# Designing a minibinder for a response regulatory domain

Our target is a response regulatory domain-containing protein from Hyphomicrobiales.

Target sequence: MASLQELNARDIQRPAVLIVEDEPLLRIHAADIVEEAGFIAIEANNADEAVRILENRNDIVLLFTDVQMPGSMDGLKLAHAVRNRWPPIKIVIVSGHLQVAKNDLPHDSRFFGKPFETTKMIAELRALIG

Starting binder: SEEEEREFRRAYRRYARRLRRRARERYIREMREAGGGSDEDIEEAADEFVDGLEKSPEFIELVYALAEVYVEARQ

Modelled complex:
């Protein structure tokens, strides 16, 4: 285990995960997962807020976005925009609908069903960001 | 089975506690940012809010689904 000083230094430089979800309880659940995985959780209710956050921060390493927000193409359009404008950012997409067309997903994105299982999602975030 | 039901109840309680705690923390943060009352008043309001939240269909349905997925993943 790292010393307290090493843990504190690492916490100062912790990467952030941007969570984009309009359902409050699911957003809270996602934030809990992100924090348990060891990362800073930054929350957005919609794609416009997410873009504003991305334009004003440089510590976001992963986008965690719901495709099934109001105007569900907004989440998918957001994911494509992030792939194009911030290529190093990893992309995790969640949906309650199992038949999201895989051809519509951005390159190198990961897809998970809702509700997402906590332990599996923590492990995936750690592996992607790690 | 009885083992699965016992595991489900444990998972349900665990998810409910975590979601309640996080919802409470968010409520407190938002009330402080909005210039709410004293810390004591905000914390009392937060407890009342999450007590009501835990009884809501949305909360129950989410936690139930999470517990089911957890138990199914362990088979």
């Amino acid at each position: 285990m790292a010393s307290l000083q090493e843990l504190n230094a690492r916490d100062i430089q912790r990467p952030a995960v941007l969570i984009v979800e309009d359902e409050p309880l699911l957003r809270i659940h996602a934030a809990d997962i992100v924090e348990e995985a060891g990362f800073i959780a930054i929350e957005a209710n919609n794609a416009d807020e997410a873009v504003r956050i991305l334009e004003n921060r440089n510590d976001i390493v992963l986008l965690f976005t719901d495709v099934q927000m109001p105007g569900s193409m907004d989440g998918l359009k957001l994911a494509h925009a992030v792939r194009n404008r911030w290529p190093p950012i990893k992309i995790v997409i969640v949906s309650g609908h199992l038949q999201v067309a895989k051809n519509d997903l951005p390159h190198d994105s990961r897809f998970f069903g809702k509700p997402f299982e906590t332990t599996k999602m923590i492990a995936e975030l750690r592996a992607l960001i790690g | 089975s009885e083992e699965e039901e016992r595991e489900f109840r444990r998972a349900y309680r665990r998810y409910a506690r975590r979601l309640r705690r996080r919802a409470r923390e968010r409520y407190i943060r938002e009330m402080r940012e909005a210039g709410g009352g004293s810390d004591e008043d905000i914390e009392e309001a937060a407890d009342e809010f999450v007590d009501g939240l835990e009884k809501s269909p949305e909360f129950i349905e989410l936690v139930y689904a999470l517990a089911e997925v957890y138990v199914e993943a362990r088979q």

Every structure and binding effect we discuss is predicted by computation, not measured in a laboratory.

## Round 1: Glu58Val + Phe59Tyr

Carrying Glu58Val + Phe59Tyr, the binder forms a predicted interaction weaker than that of the incumbent, our starting design. Both positions lie in the binder's third helix, where Glu58 grazes target Leu25 and Phe59 rests against it. The variant has no reliable docked structure. A hydroxyl may be unwelcome beside that leucine, but we cannot separate the two replacements.

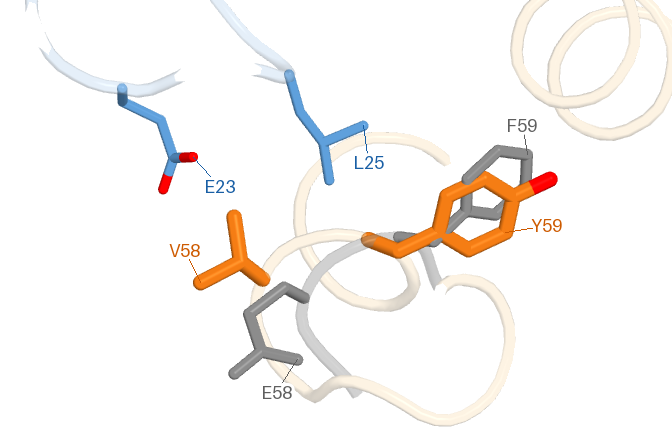
Glu58Val + Phe59Tyr near target Glu23 and Leu25, with old side chains gray, new ones orange and target residues blue. Here and below, any dashes link polar atoms that lie close in one sampled model; a bond that most other predictions lack is treated as absent in the text.

## Round 2: Glu58Lys

When Glu58Lys is introduced, predicted binding improves greatly. Like the glutamate, the lysine only brushes target Leu25, but it also comes just within reach of target Glu23. Elsewhere, binder Arg18 settles against target Asp32, and binder Ala65 against target Pro115. No new salt bridge appears at position 58, so the likely benefit is a positive charge replacing a negative one near an acidic residue. This becomes our incumbent.

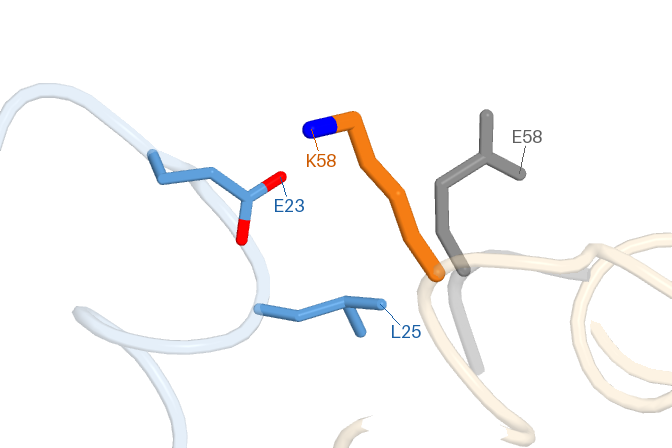
Glu58Lys with target Glu23 and Leu25.

## Round 3: Gly37Leu + Val69Ala

The predicted affinity with Gly37Leu + Val69Ala trails the incumbent's. Binder position 37, in a loop, has no lasting target contact with either residue. Val69, in the third helix, sits against target Pro115 and Glu117, which the shorter alanine hardly reaches. Lost packing is a plausible cause, though the loop may contribute.

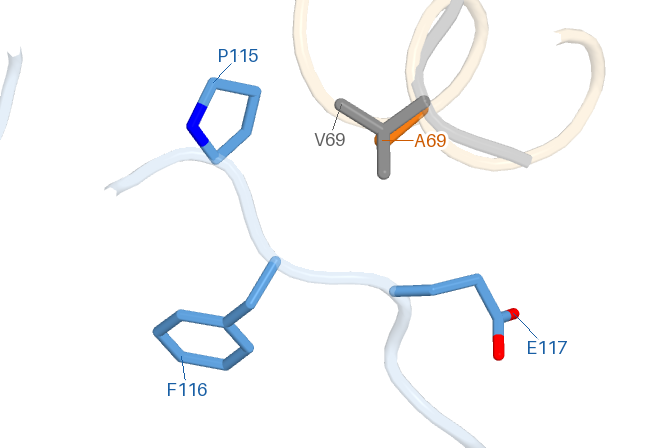
Val69Ala with target Pro115, Phe116 and Glu117.

## Round 4: Arg18His + Val69Ala

With Arg18His + Val69Ala, the modelled interaction is far weaker than the incumbent's. Arg18, in the binder's first helix, forms salt bridges with target Asp32 and Glu36. Histidine is shorter and mostly uncharged, so it is probably a poor substitute. Val69 is trimmed too, and no dependable binding arrangement emerges.

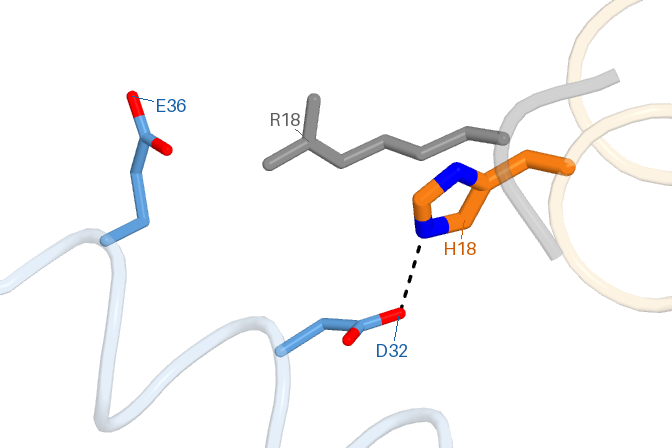
Arg18His with target Asp32 and Glu36.

## Round 5: Arg18His + Glu72Arg

Introducing Arg18His + Glu72Arg sharply weakens predicted binding. Again, the binder cannot be placed with confidence. This time Val69 is intact, and Glu72, in the third helix, has no regular target contact to lose. Suspicion therefore falls on the loss of Arg18's salt bridges.

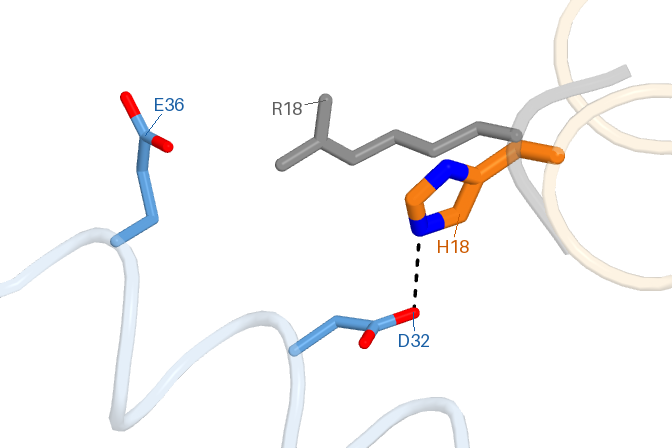
Arg18His beside target Asp32 and Glu36.

## Round 6: Val69Ala

The computed affinity conferred by Val69Ala falls below the incumbent's. Here the replacement stands alone. Contact with target Pro115 and Glu117 becomes marginal, and binder Arg18 loses its close packing against target Asp32. Valine's branched side chain seems to supply bulk that this target loop needs.

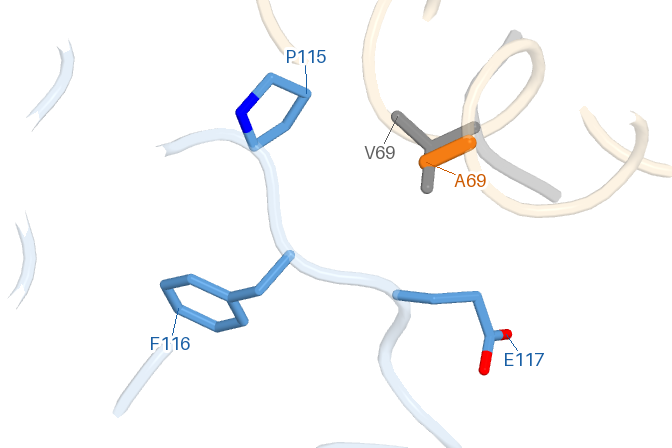
Val69Ala beside target Pro115, Phe116 and Glu117.

## Round 7: Arg18His + Met31Gln

Carrying Arg18His + Met31Gln, the binder is predicted to interact much more weakly than the incumbent. Met31, in the first helix, has no persistent target contact, yet the docking turns uncertain. The companion replacements differ while histidine recurs, strengthening the case that the target's acidic pair needs a positive partner.

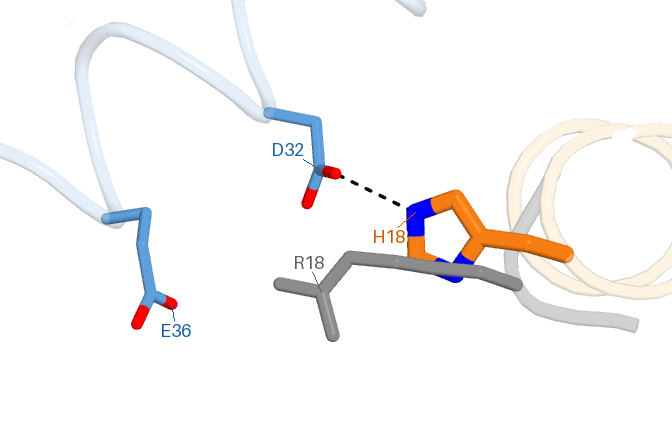
Arg18His near target Asp32 and Glu36.

## Round 8: Arg26Asn + Leu62Phe

When Arg26Asn + Leu62Phe enters the incumbent, predicted binding weakens. Arg26, in the first helix, lies against target Ile28 and forms a salt bridge with target Glu43; asparagine scarcely reaches either. In the third helix, Phe62 keeps the leucine's contacts with target Leu25 and Leu26 and adds His29.

The surroundings shift as well. Binder Leu19 moves from target Leu25 to His29, binder Arg22 gains target Ala31, and binder Arg18 and Ala65 lose packing. The missing bridge or the bulkier ring could be responsible.

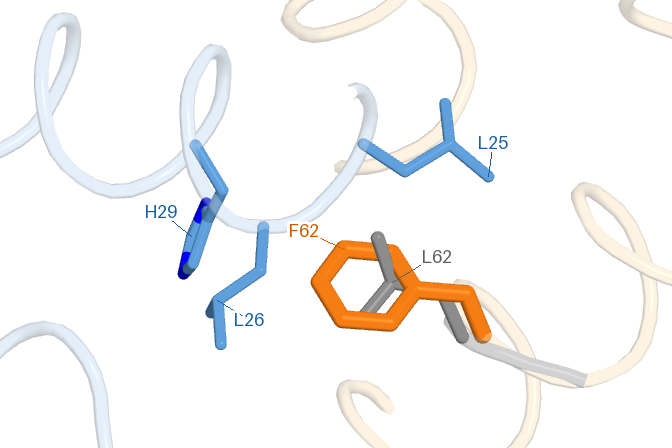
Leu62Phe with target Leu25, Leu26 and His29.

## Round 9: Arg22Lys + Glu54Ser

The predicted affinity conferred by Arg22Lys + Glu54Ser exceeds the incumbent's. In the first helix, Arg22 contacts target Ile28 and bridges to Asp32 and Glu35, whereas lysine keeps only the packing and salt bridge with Asp32. Position 54, in the second helix, makes no stable target contact before or after. The contacts don't explain this gain, and we carry both replacements forward.

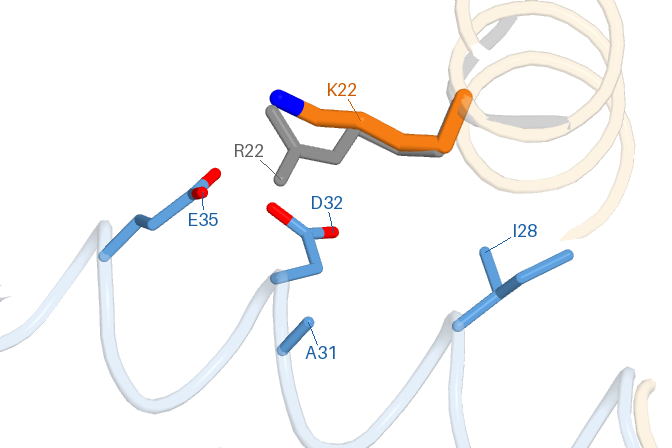
Arg22Lys with target Ile28, Ala31, Asp32 and Glu35.

## Round 10: Arg18His + Val69Ala

With Arg18His + Val69Ala, the binder's computed interaction is far weaker than the new incumbent's. This time we have a structure to inspect. His18 touches target Asp32 and hydrogen-bonds to it, but the salt bridges to Asp32 and Glu36 are gone. Ala69 keeps target Glu117 and loses Pro115. The hydrogen bond apparently cannot offset the combined losses.

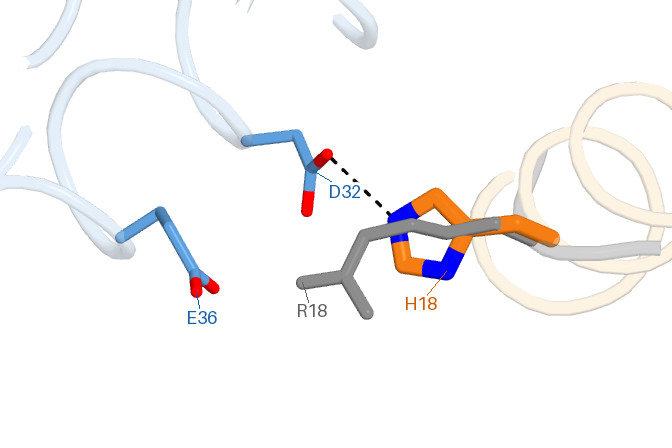
Arg18His alongside target Asp32 and Glu36.

## Round 11: Val69Ala

When Val69Ala alone is introduced into this incumbent, predicted binding weakens. Now the alanine holds on to target Pro115 and lets go of Glu117. It seems too small to cover both as valine does.

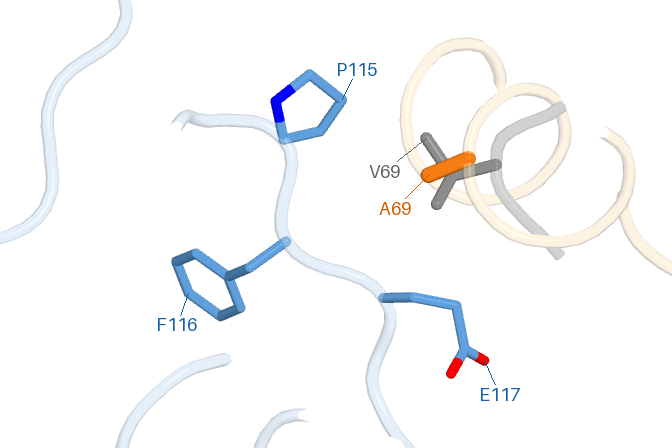
Val69Ala near target Pro115, Phe116 and Glu117.

## Round 12: Ser56Thr + Ala65Gly

The modelled affinity with Ser56Thr + Ala65Gly surpasses the incumbent's. Loop position 56 has no sustained target contact either way. In the third helix, Ala65 rests on target Pro115, while glycine only skims it, and binder Lys58 now fits against target Glu23. Removing a methyl group may let the helix settle differently, but neither replacement is tested alone. Both join the incumbent.

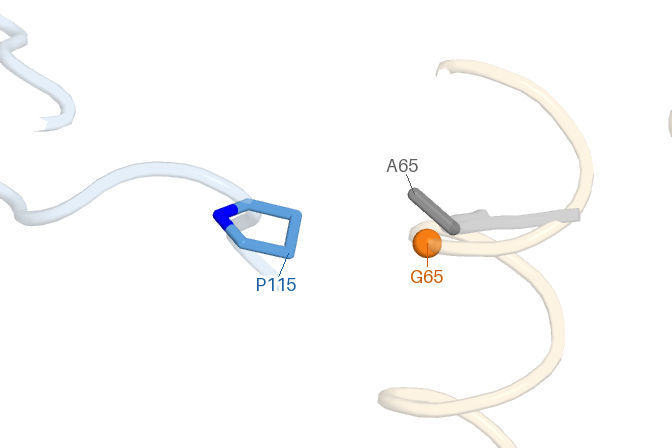
Ala65Gly with target Pro115.

## Round 13: Tyr15His

Carrying Tyr15His, the binder forms a predicted interaction that roughly matches the incumbent's. Tyr15, in the first helix, by now only grazes target Glu117 and Thr118, and histidine grazes just Thr118. There is probably little to lose at this edge. We keep tyrosine.

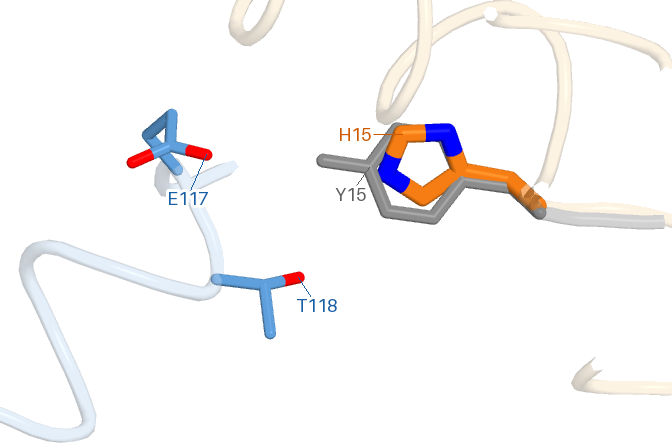
Tyr15His with target Glu117 and Thr118.

## Round 14: Glu48Ala + Val69Ala

Introducing Glu48Ala + Val69Ala greatly weakens predicted binding. Ala69 retains target Glu117 but loses Pro115, and binder Lys22 shifts its packing from target Asp32 to Ile28. Position 48, in the second helix, has no consistent target contact in either form. The drop exceeds those seen with Val69Ala alone, but the incumbent has changed too, so we cannot assign the difference to Glu48Ala.

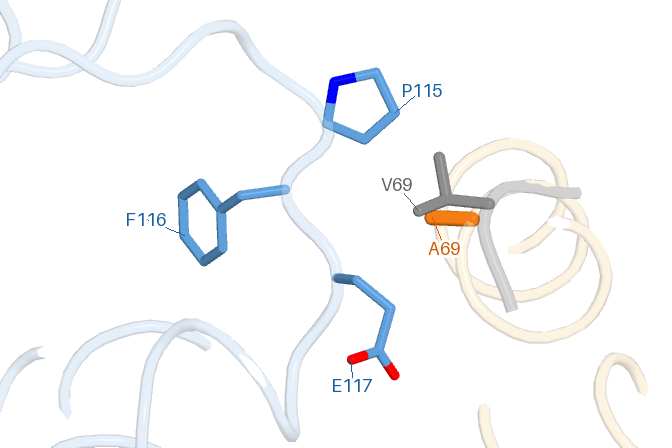
Val69Ala alongside target Pro115, Phe116 and Glu117.

## Round 15: Arg18Lys + Arg26Ser

The expected affinity with Arg18Lys + Arg26Ser falls far short of the incumbent's, and no trustworthy complex emerges. Lysine preserves the charge at position 18 but lacks arginine's broad guanidinium group for engaging target Asp32 and Glu36. Serine removes a positive charge near target Arg27, but is presumably too short to replace Arg26's contacts with target Ile28 and Glu43. Either replacement could be costly.

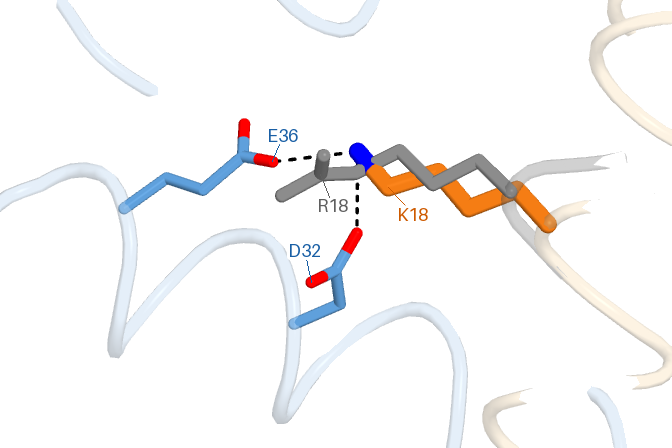
Arg18Lys with target Asp32 and Glu36.

## Round 16: Ala23Val

With Ala23Val, the computed interaction is weaker than the incumbent's. In the first helix, valine turns a glancing contact with target Ile28 into a full one, but binder Leu19 loses target Leu25. The added bulk may nudge the helix away, and valine is also a poorer helix former than alanine.

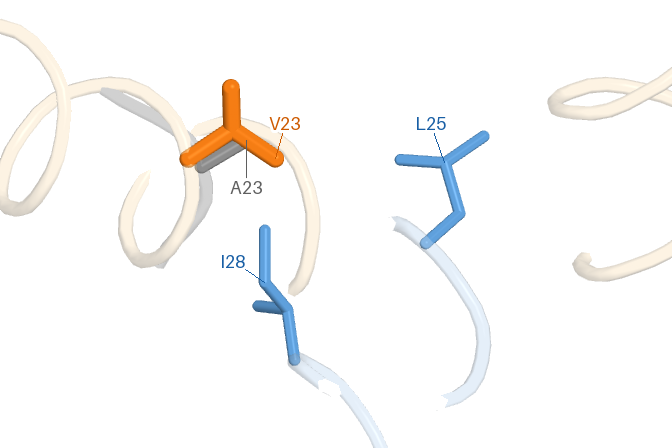
Ala23Val with target Leu25 and Ile28.

## Round 17: Lys22Arg + Gly65Phe

When Lys22Arg + Gly65Phe is introduced, predicted binding weakens severely, leaving no credible docked structure. Lys22 has a salt bridge to target Asp32, but earlier designs make that bridge with arginine too. The likelier culprit is a large ring where Gly65 skims target Pro115, although the pairing prevents certainty.

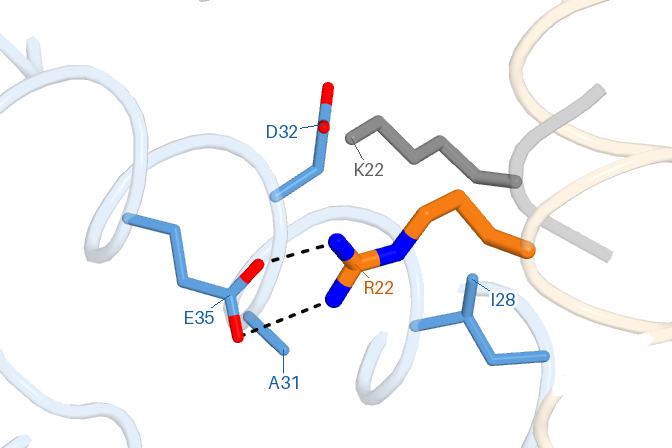
Lys22Arg with target Ile28, Ala31, Asp32 and Glu35.

## What this target wants

Our best design comes from round 12 and carries Arg22Lys + Glu54Ser + Ser56Thr + Glu58Lys + Ala65Gly. Its interface is confidently modelled, and its predicted binding is far better than the starting design's.

Final binder: SEEEEREFRRAYRRYARRLRRKARERYIREMREAGGGSDEDIEEAADEFVDGLSKTPKFIELVYGLAEVYVEARQ

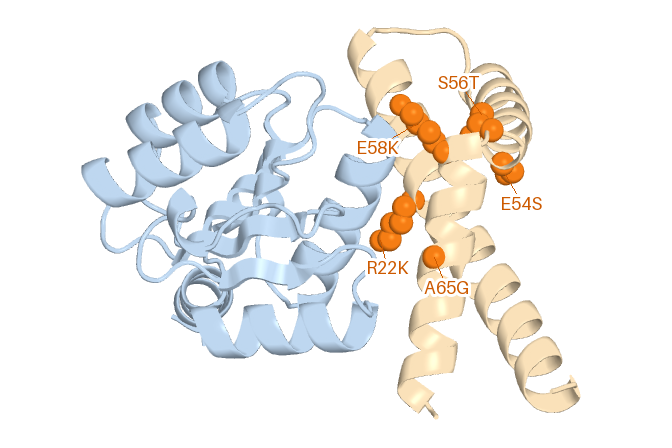
The final complex, with the target pale blue, the binder pale orange and side chains that differ from the start as orange spheres.

The predictions favor positive side chains facing the target's acids. Binder Arg18 bridges to Asp32 and Glu36, Lys22 to Asp32, and Arg26 to Glu43. Binder Lys58, beside target Glu23, is the clearest individual gain.

The favored design also keeps hydrophobic packing. Binder Leu19, Leu53, Phe59 and Leu62 gather around target Leu25, with Leu62 also reaching Leu26. Binder Leu66 meets target His29, and Val69 covers target Pro115 and Glu117. Small residues appear to suit binder positions 23 and 65, while position 15 tolerates tyrosine or histidine.

The predictions argue against glutamate at binder position 58, alanine at 69 and valine at 23. They also discourage replacing Arg18 or Arg26, or putting a large ring at 65, though that evidence comes only from paired replacements.